# Mutating a minibinder against a DinB-like protein

A glutamine on a short strand of the target stood out in this binding site, with several side chains from the binder's second helix gathered around it. The target was a DinB-like domain-containing protein from Chloroflexota, and the binder was a 69-residue miniprotein. All structures and outcomes described here were predicted by a model, and none was measured in an experiment.

Target sequence: MTSRKQAILDRLAESRTYLDQVLDQVGDRWEQQVYSDGLGWTVRQLVAHLADAERGHYLQVTNIAEGKDLIPEDFDVERYNKRVTEKTADVTPTQAREQLATYRQQLNDWLAQLDEAKLDQKGRHASLQIMTVEQILGILSAHEHTHAADIAKALNITL

Starting binder: SELEEAERLIERLVEEGLISQLLYRKVGDRYIATVYFRDEKTGKRKRVRFTLTKEQKDELSEEYFEYLY

Folding the sequences together gives this model.
């Protein structure tokens, strides 16, 4: 395992540990709103979004490593997230957390086998910025941490 | 310019620990940048939008990379 890949794995593990610690304190409050703007996500909806974001980032980095470009230049992430929220209306907290774990294992397994030179491959991220594989994986962990922190604030969870 | 306004807002939000996310959507040849942040008085999340050229979007994104998405 190279130091670059290990650093990425460490940050991904850190954000997941923080998220899991927050979610273990949710109790029964899965339908409490975290955000009042935009889609108005509850805790459950936000976790379902995080599971889809994990899957989506995996697809982005695997395509970029193969020299392909998945994200169109007119990608509308807010519209996409609205469709995901509609499609995951019936996803339970347990199902969403299982999806997160499954997708993370898939990503970790792929990264472990990735040629380190591929970390420098560039492609379009869902933010419409051109990024390297390494940068996209950094965004994934930062995105997860930010949402986990917002859940903690909305529910007054102190770790 | 709208870039200068966006930079001034984000700089203050970063200094105060209030910024959450920076998102983009392409509209024609322009980019709508949405800045999500926490209102320090109410604790509620808010958003402000700016219309940028591609070059301005790229510049803002490089400066505030860690908040993208």
């Amino acid at each position: 395992m190279t130091s670059r890949k290990q650093a990425i794995l460490d940050r991904l593990a850190e954000s997941r540990t923080y998220l899991d610690q927050v979610l273990d304190q949710v109790g029964d409050r899965w339908e409490q709103q975290v955000y009042s703007d935009g889609l108005g996500w509850t805790v459950r909806q936000l976790v379902a979004h995080l599971a889809d974001a994990e899957r989506g980032h995996y697809l982005q980095v695997t395509n970029i490593a193969e020299g392909k470009d998945l994200i169109p230049e007119d990608f509308d992430v807010e519209r996409y997230n609205k469709r995901v929220t509609e499609k995951t209306a019936d996803v339970t907290p347990t199902q969403a957390r299982e999806q997160l774990a499954t997708y993370r294992q898939q990503l970790n397994d792929w990264l472990a086998q990735l040629d380190e030179a591929k970390l420098d491959q560039k492609g379009r991220h869902a933010s419409l910025q051109i990024m390297t594989v390494e940068q996209i994986l950094g965004i994934l962990s930062a995105h997860e941490h930010t949402h986990a922190a917002d859940i903690a604030k909305a529910l007054n969870i102190t770790l | 310019s709208e870039l200068e306004e966006a930079e001034r807002l984000i700089e203050r939000l970063v200094e105060e620990g209030l910024i959450s996310q920076l998102l983009y959507r392409k509209v024609g040849d322009r980019y709508i940048a949405t800045v999500y942040f926490r209102d320090e008085k109410t604790g509620k999340r808010k958003r402000v939008r700016f219309t940028l050229t591609k070059e301005q979007k790229d510049e803002l994104s490089e400066e505030y990379f860690e908040y993208l998405y």

That glutamine, target Q129, formed hydrogen bonds with binder K57 and S61. Binder F65 and L68 lay against target M131, while the binder's sheet reached target E73 through K26 and target E78 through Y36 and R49. Each variant was made from, and compared with, the best design at that point, called the parent sequence.

## Y24F and K54R

Together, Y24F and K54R were computed to be unfavorable. Binder Y24, in the first strand, had only grazed target V77, S127 and L128, and K54, in the second helix, had no lasting contact. The variant could not be placed reliably on the target, and neither mutation was kept.

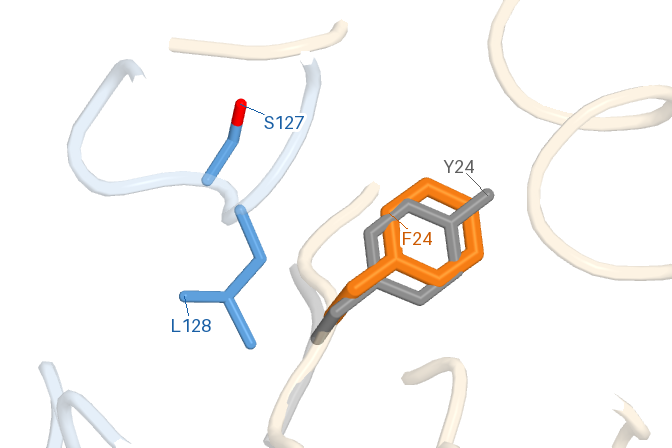
Y24F laid onto the parent pose near target S127 and L128, with the old side chain gray, the new one orange and target residues blue. The close-ups each come from a single predicted structure, whose polar contacts are dashed; the text counts only contacts that most of the models share.

## Y24F

On its own, Y24F was also computed to be unfavorable. Phenylalanine preserved the ring and removed only the hydroxyl, yet the binding mode became uncertain. The tyrosine's faint contacts did not explain this, and the starting design remained the parent sequence.

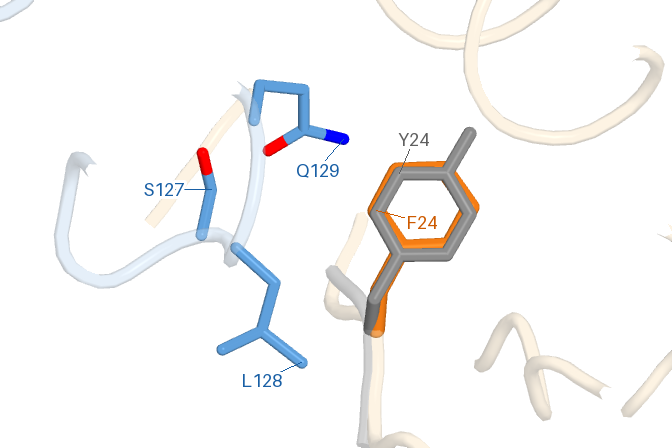
Y24F beside target S127, L128 and Q129.

## I19P

The loop mutation I19P was computed to be favorable and entered the parent sequence. Isoleucine had made no stable contact and proline merely brushed target T146, but the binder shifted. Its L22 gained a backbone hydrogen bond and packing with target Q129, and its L23 settled against target S127. In exchange, binder L68 left target Q129 and M131, and binder Y69 left target H57. Because proline restricts the backbone, it may have helped present the first strand to the target.

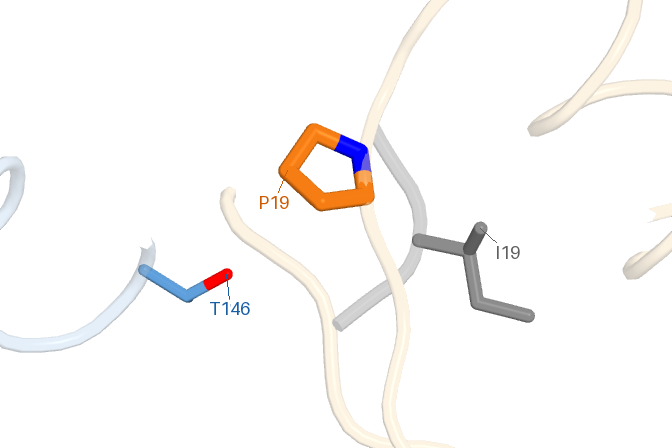
I19P near target T146, with the earlier binder laid onto the new pose.

## Q21A and L22D

Combining Q21A with L22D was computed to be strongly unfavorable, and both were dropped. In the first strand, binder Q21 had skimmed target H143 and L22 had rested on target Q129. No dependable pose remained. A charged aspartate probably suited that packing position poorly, although its effect was not separated from that of Q21A.

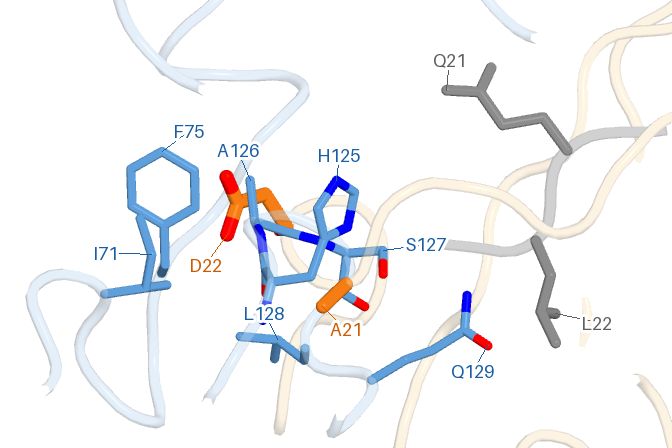
Q21A and L22D laid onto the parent pose, with target I71, F75 and H125 through Q129.

## Y31Q

Y31Q, in the second strand, was computed to be highly unfavorable. The tyrosine had only a glancing contact with target L128, but with glutamine the complex was poorly defined. The ring may have supported the binder's own sheet, and it stayed.

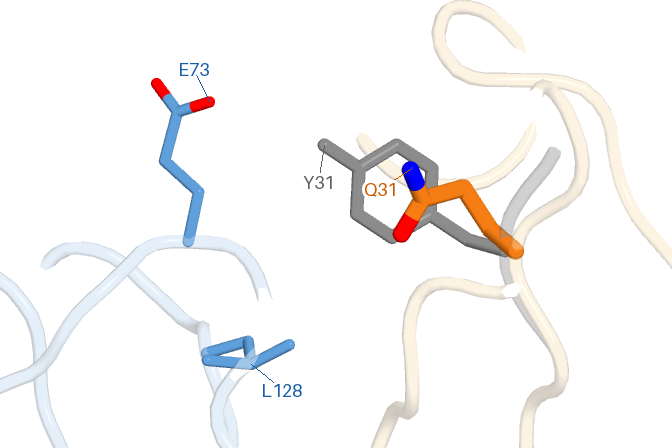
Y31Q with target E73 and L128.

## F65L

A favorable effect was computed for F65L, which joined I19P in the parent sequence. From the second helix, phenylalanine had spread across target Q129, M131, Q135 and I139, whereas leucine lay against M131 alone. Binder Y69 meanwhile gained packing against target Q135 and a hydrogen bond to its backbone. The smaller hydrophobic side chain plausibly gave the binder's C-terminus room to settle.

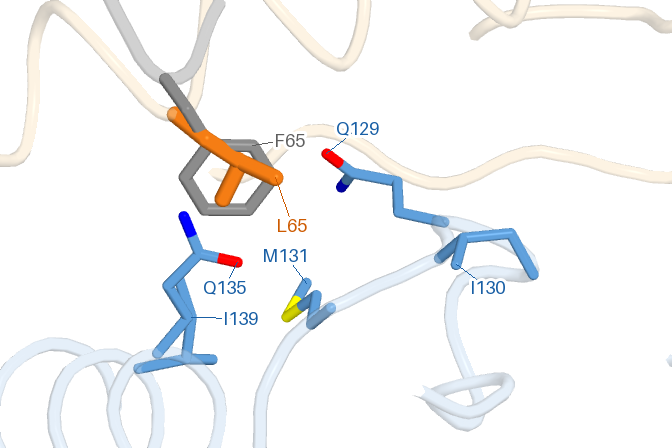
F65L among target Q129, I130, M131, Q135 and I139.

## Y24F and R47H

The variant carrying Y24F and R47H was computed to be unfavorable and was set aside. Binder F24 retained the tyrosine's backbone pairing with target S127 and its contact with Q129, but lost L128. In the third strand, R47H turned a salt bridge with target D37 into a hydrogen bond, and binder S61 gained a hydrogen bond to target Q129. Its earlier result made Y24F the likelier cause, though it was not isolated here.

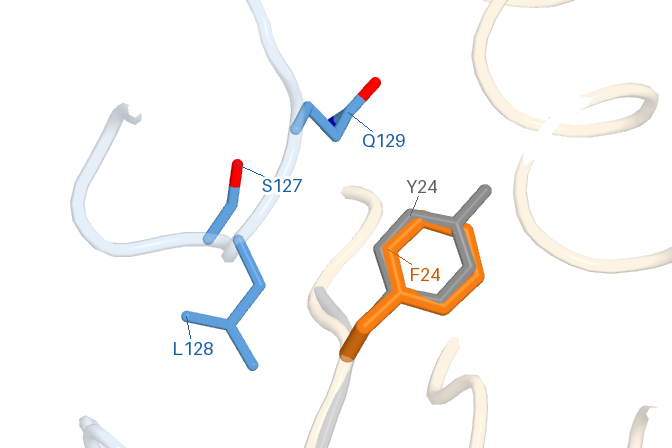
Y24F alongside target S127, L128 and Q129.

## K26I

K26I was computed to be roughly neutral, so the parent sequence kept lysine. This first-strand position exchanged a salt bridge with target E73 for packing against D74, while binder L68 picked up target I139. Either the new contacts compensated or the bridge contributed little, as is common for ion pairs exposed to water.

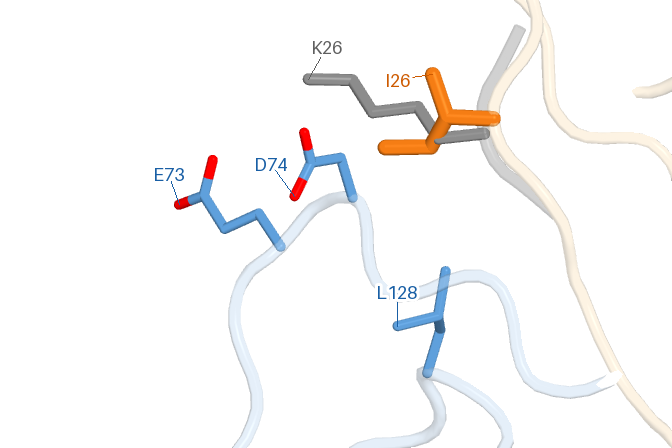
K26I with target E73, D74 and L128.

## Y36I and Y69D

A strongly unfavorable result was computed for Y36I with Y69D, and neither went forward. Binder Y36, in the second strand, had hydrogen-bonded to target E78. The terminal Y69 had bonded to the backbone of target Q135 and I139 while resting against Q135 and G138. Without these tyrosines the binder had no clear placement, and either loss could have contributed.

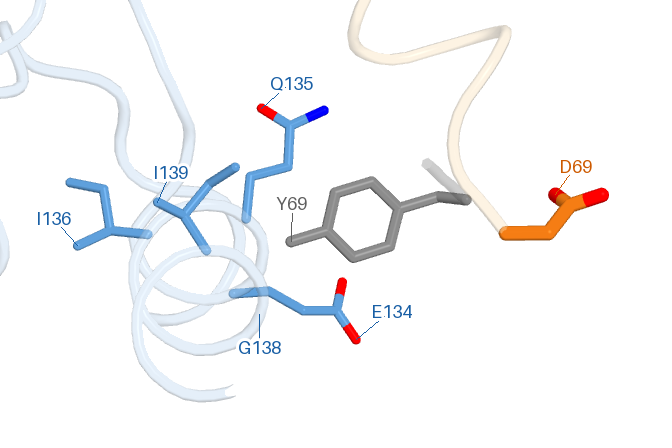
Y69D laid onto the parent pose near target Q135, G138 and I139.

## Y36S

The single mutation Y36S was computed to be very unfavorable, and the tyrosine was retained. No trustworthy pose emerged. Serine still offered a hydroxyl, but was probably too short to bring it to the carboxylate of target E78.

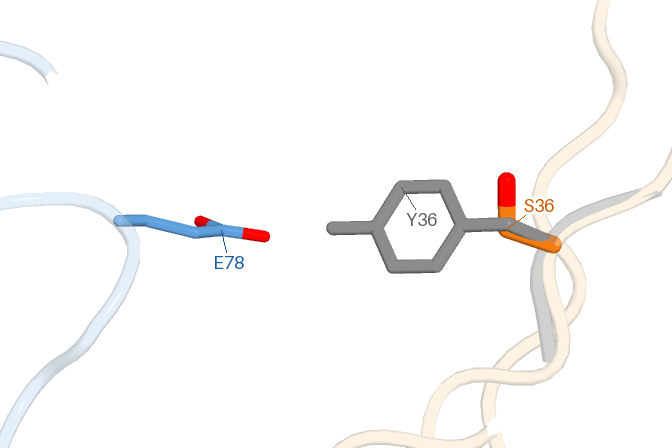
Y36S laid onto the parent pose opposite target E78.

## L22Y

L22Y was computed to be sharply unfavorable and was discarded. Leucine had combined a backbone hydrogen bond with packing at target Q129, whereas the tyrosine variant found no settled position. The larger ring may have fitted poorly where the binder and target strands met.

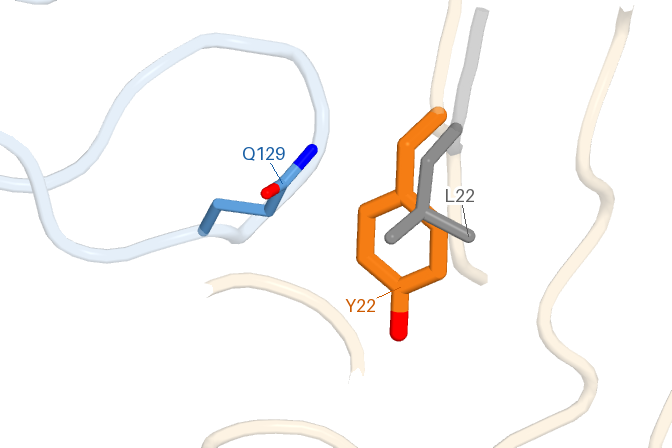
L22Y laid onto the parent pose beside target Q129.

## Y24F and S61V

Paired with S61V, Y24F was computed to be strongly unfavorable, leaving the parent sequence unchanged. Binder Y24 and S61 had both leaned on target Q129, and the variant's pose was unresolved. Valine, branched and nonpolar, may have suited neither the helix nor the neighboring glutamine, but its share of the effect was unknown.

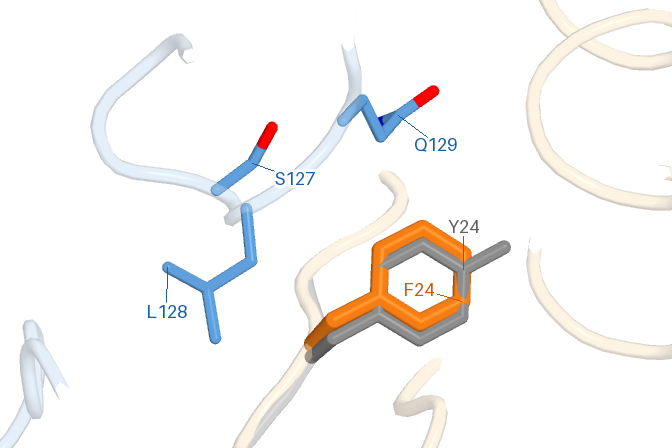
Y24F laid onto the parent pose along target S127, L128 and Q129.

## L22V

For L22V, the computed effect was highly unfavorable, and leucine stayed. Valine held the backbone hydrogen bond to target Q129 but lost the packing against it. Taken with the aspartate and tyrosine variants, this suggested that the position needed leucine's particular reach and shape.

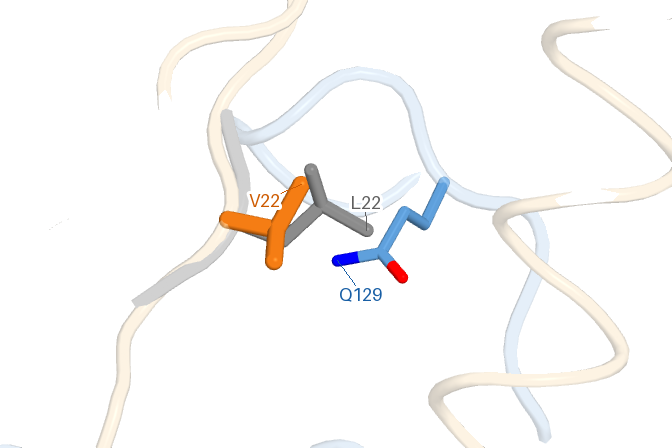
L22V next to target Q129.

## P19A

P19A was computed to be unfavorable and was not adopted. The light touch on target T146 disappeared, and the binder took a different pose. With both alanine and isoleucine faring worse, proline seemed to matter mainly for the shape it imposed on the loop.

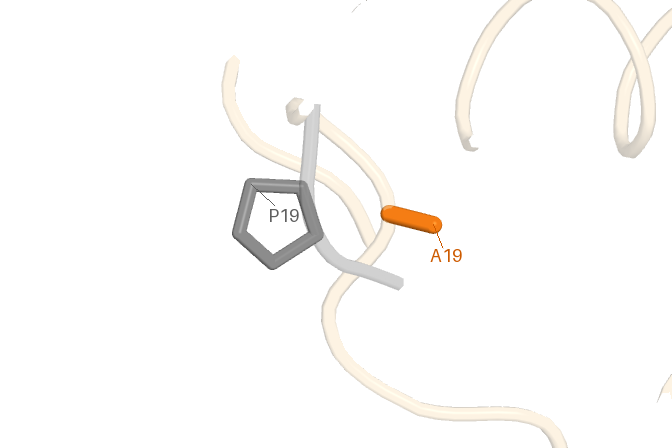
P19A with the earlier binder laid onto the new pose and no target residue near enough to draw.

## R45W

In the third strand, R45W was computed to be very unfavorable, so arginine remained. It had lain against target Y35, and the tryptophan variant could not be positioned with confidence. A flexible, positive side chain probably suited the surroundings, which included target D37 and D150, better than a bulky neutral ring.

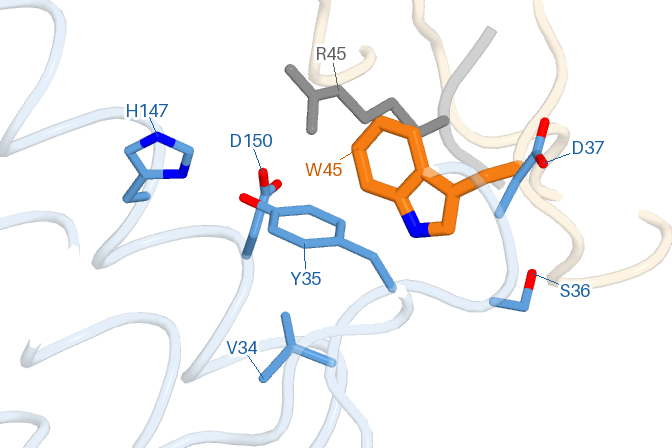
R45W near target Y35, D37, H147 and D150.

## P19R and L65P

P19R and L65P together were computed to be strongly unfavorable, and both were rejected. Binder R19 only skimmed target H145, T146 and A149, while P65 lost leucine's packing on target M131 and scarcely reached Q129. Binder L22 and L23 lost their packing on target Q129 and V77, respectively, and binder R47 switched its salt bridge from target D37 to E78. Binder K26 gained packing on target E73, and binder E66 a hydrogen bond to target H125. Loosening the loop and putting proline in a helix were both plausible causes of the decline.

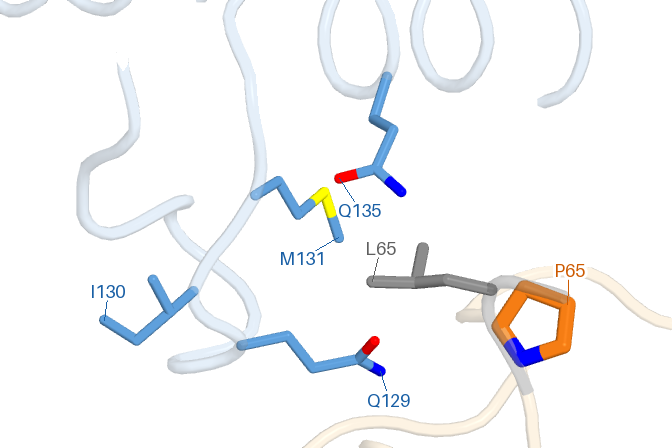
L65P with target Q129, I130, M131 and Q135.

## Y36F and S61A

The combination of Y36F and S61A was computed to be highly unfavorable and was not kept. Each mutation removed a hydroxyl. Binder F36 lost the hydrogen bond to target E78, while A61 still lay against target Q129, although binder L22 no longer did. The missing bond was an explanation consistent with Y36S, but S61A could not be excluded.

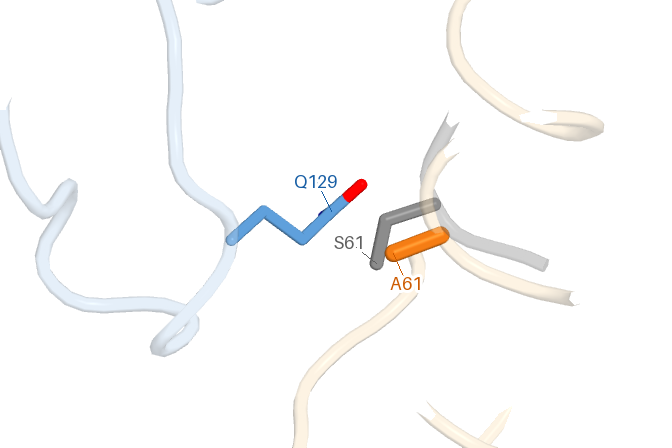
S61A beside target Q129.

## R47H and R49K

R47H with R49K was computed to be strongly favorable, and both were carried forward. These third-strand arginines had formed salt bridges with target D37 and E78, respectively, and their replacements made only marginal contact with the same residues. Elsewhere, binder K57 gained packing against target L128. The contacts did not account for so large a gain. Smaller side chains may have eased crowding, but neither mutation was tested alone.

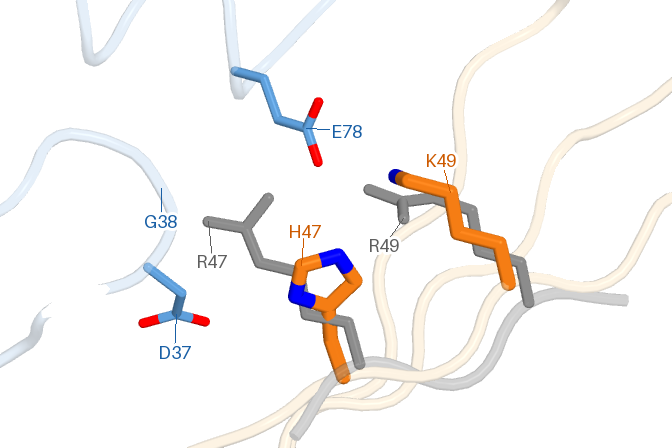
R47H and R49K with target D37, G38 and E78.

## The design with I19P, R47H, R49K and F65L

The best design carried these four mutations and was computed to be far more favorable than the start, with a confidently predicted interface.

Final binder: SELEEAERLIERLVEEGLPSQLLYRKVGDRYIATVYFRDEKTGKRKHVKFTLTKEQKDELSEEYLEYLY

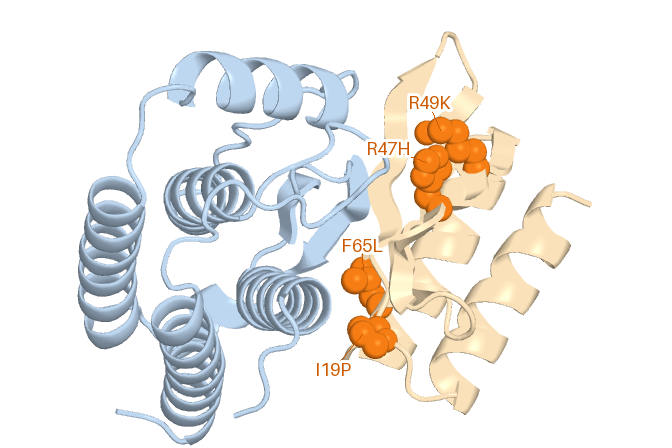
The final complex, with the target pale blue, the binder pale orange and the side chains that differ from the start as orange spheres.

## What the predictions favored

The predictions favored a binder strand running along target S127 to Q129, held by backbone hydrogen bonds from binder L22 and Y24. Of the residues tried, leucine fared best at 22, tyrosine at 24 and proline at 19 in the preceding loop. Binder Y31 and K57 covered target L128, and the small S61 sat against target Q129. Hydrophobic binder L65 and L68 met target M131 and I139, with leucine preferred to phenylalanine at 65, and binder Y69 rested on target Q135.

Around that center, the models favored a tyrosine at binder position 36 to reach target E78, and an arginine at 45, which in the final complex met target Y35 and D37. Binder R38 paired with target D150. Not every salt bridge appeared necessary: binder position 26 tolerated isoleucine, and histidine at 47 with lysine at 49 outperformed the arginines.

The predictions argued against resizing binder L22, removing the hydroxyl of Y24, replacing Y31 or Y36 with smaller polar residues, giving up P19, or putting tryptophan at 45. Proline at 65, aspartate at 69 and substitutions at 61 also warranted caution, though they were seen only alongside other mutations.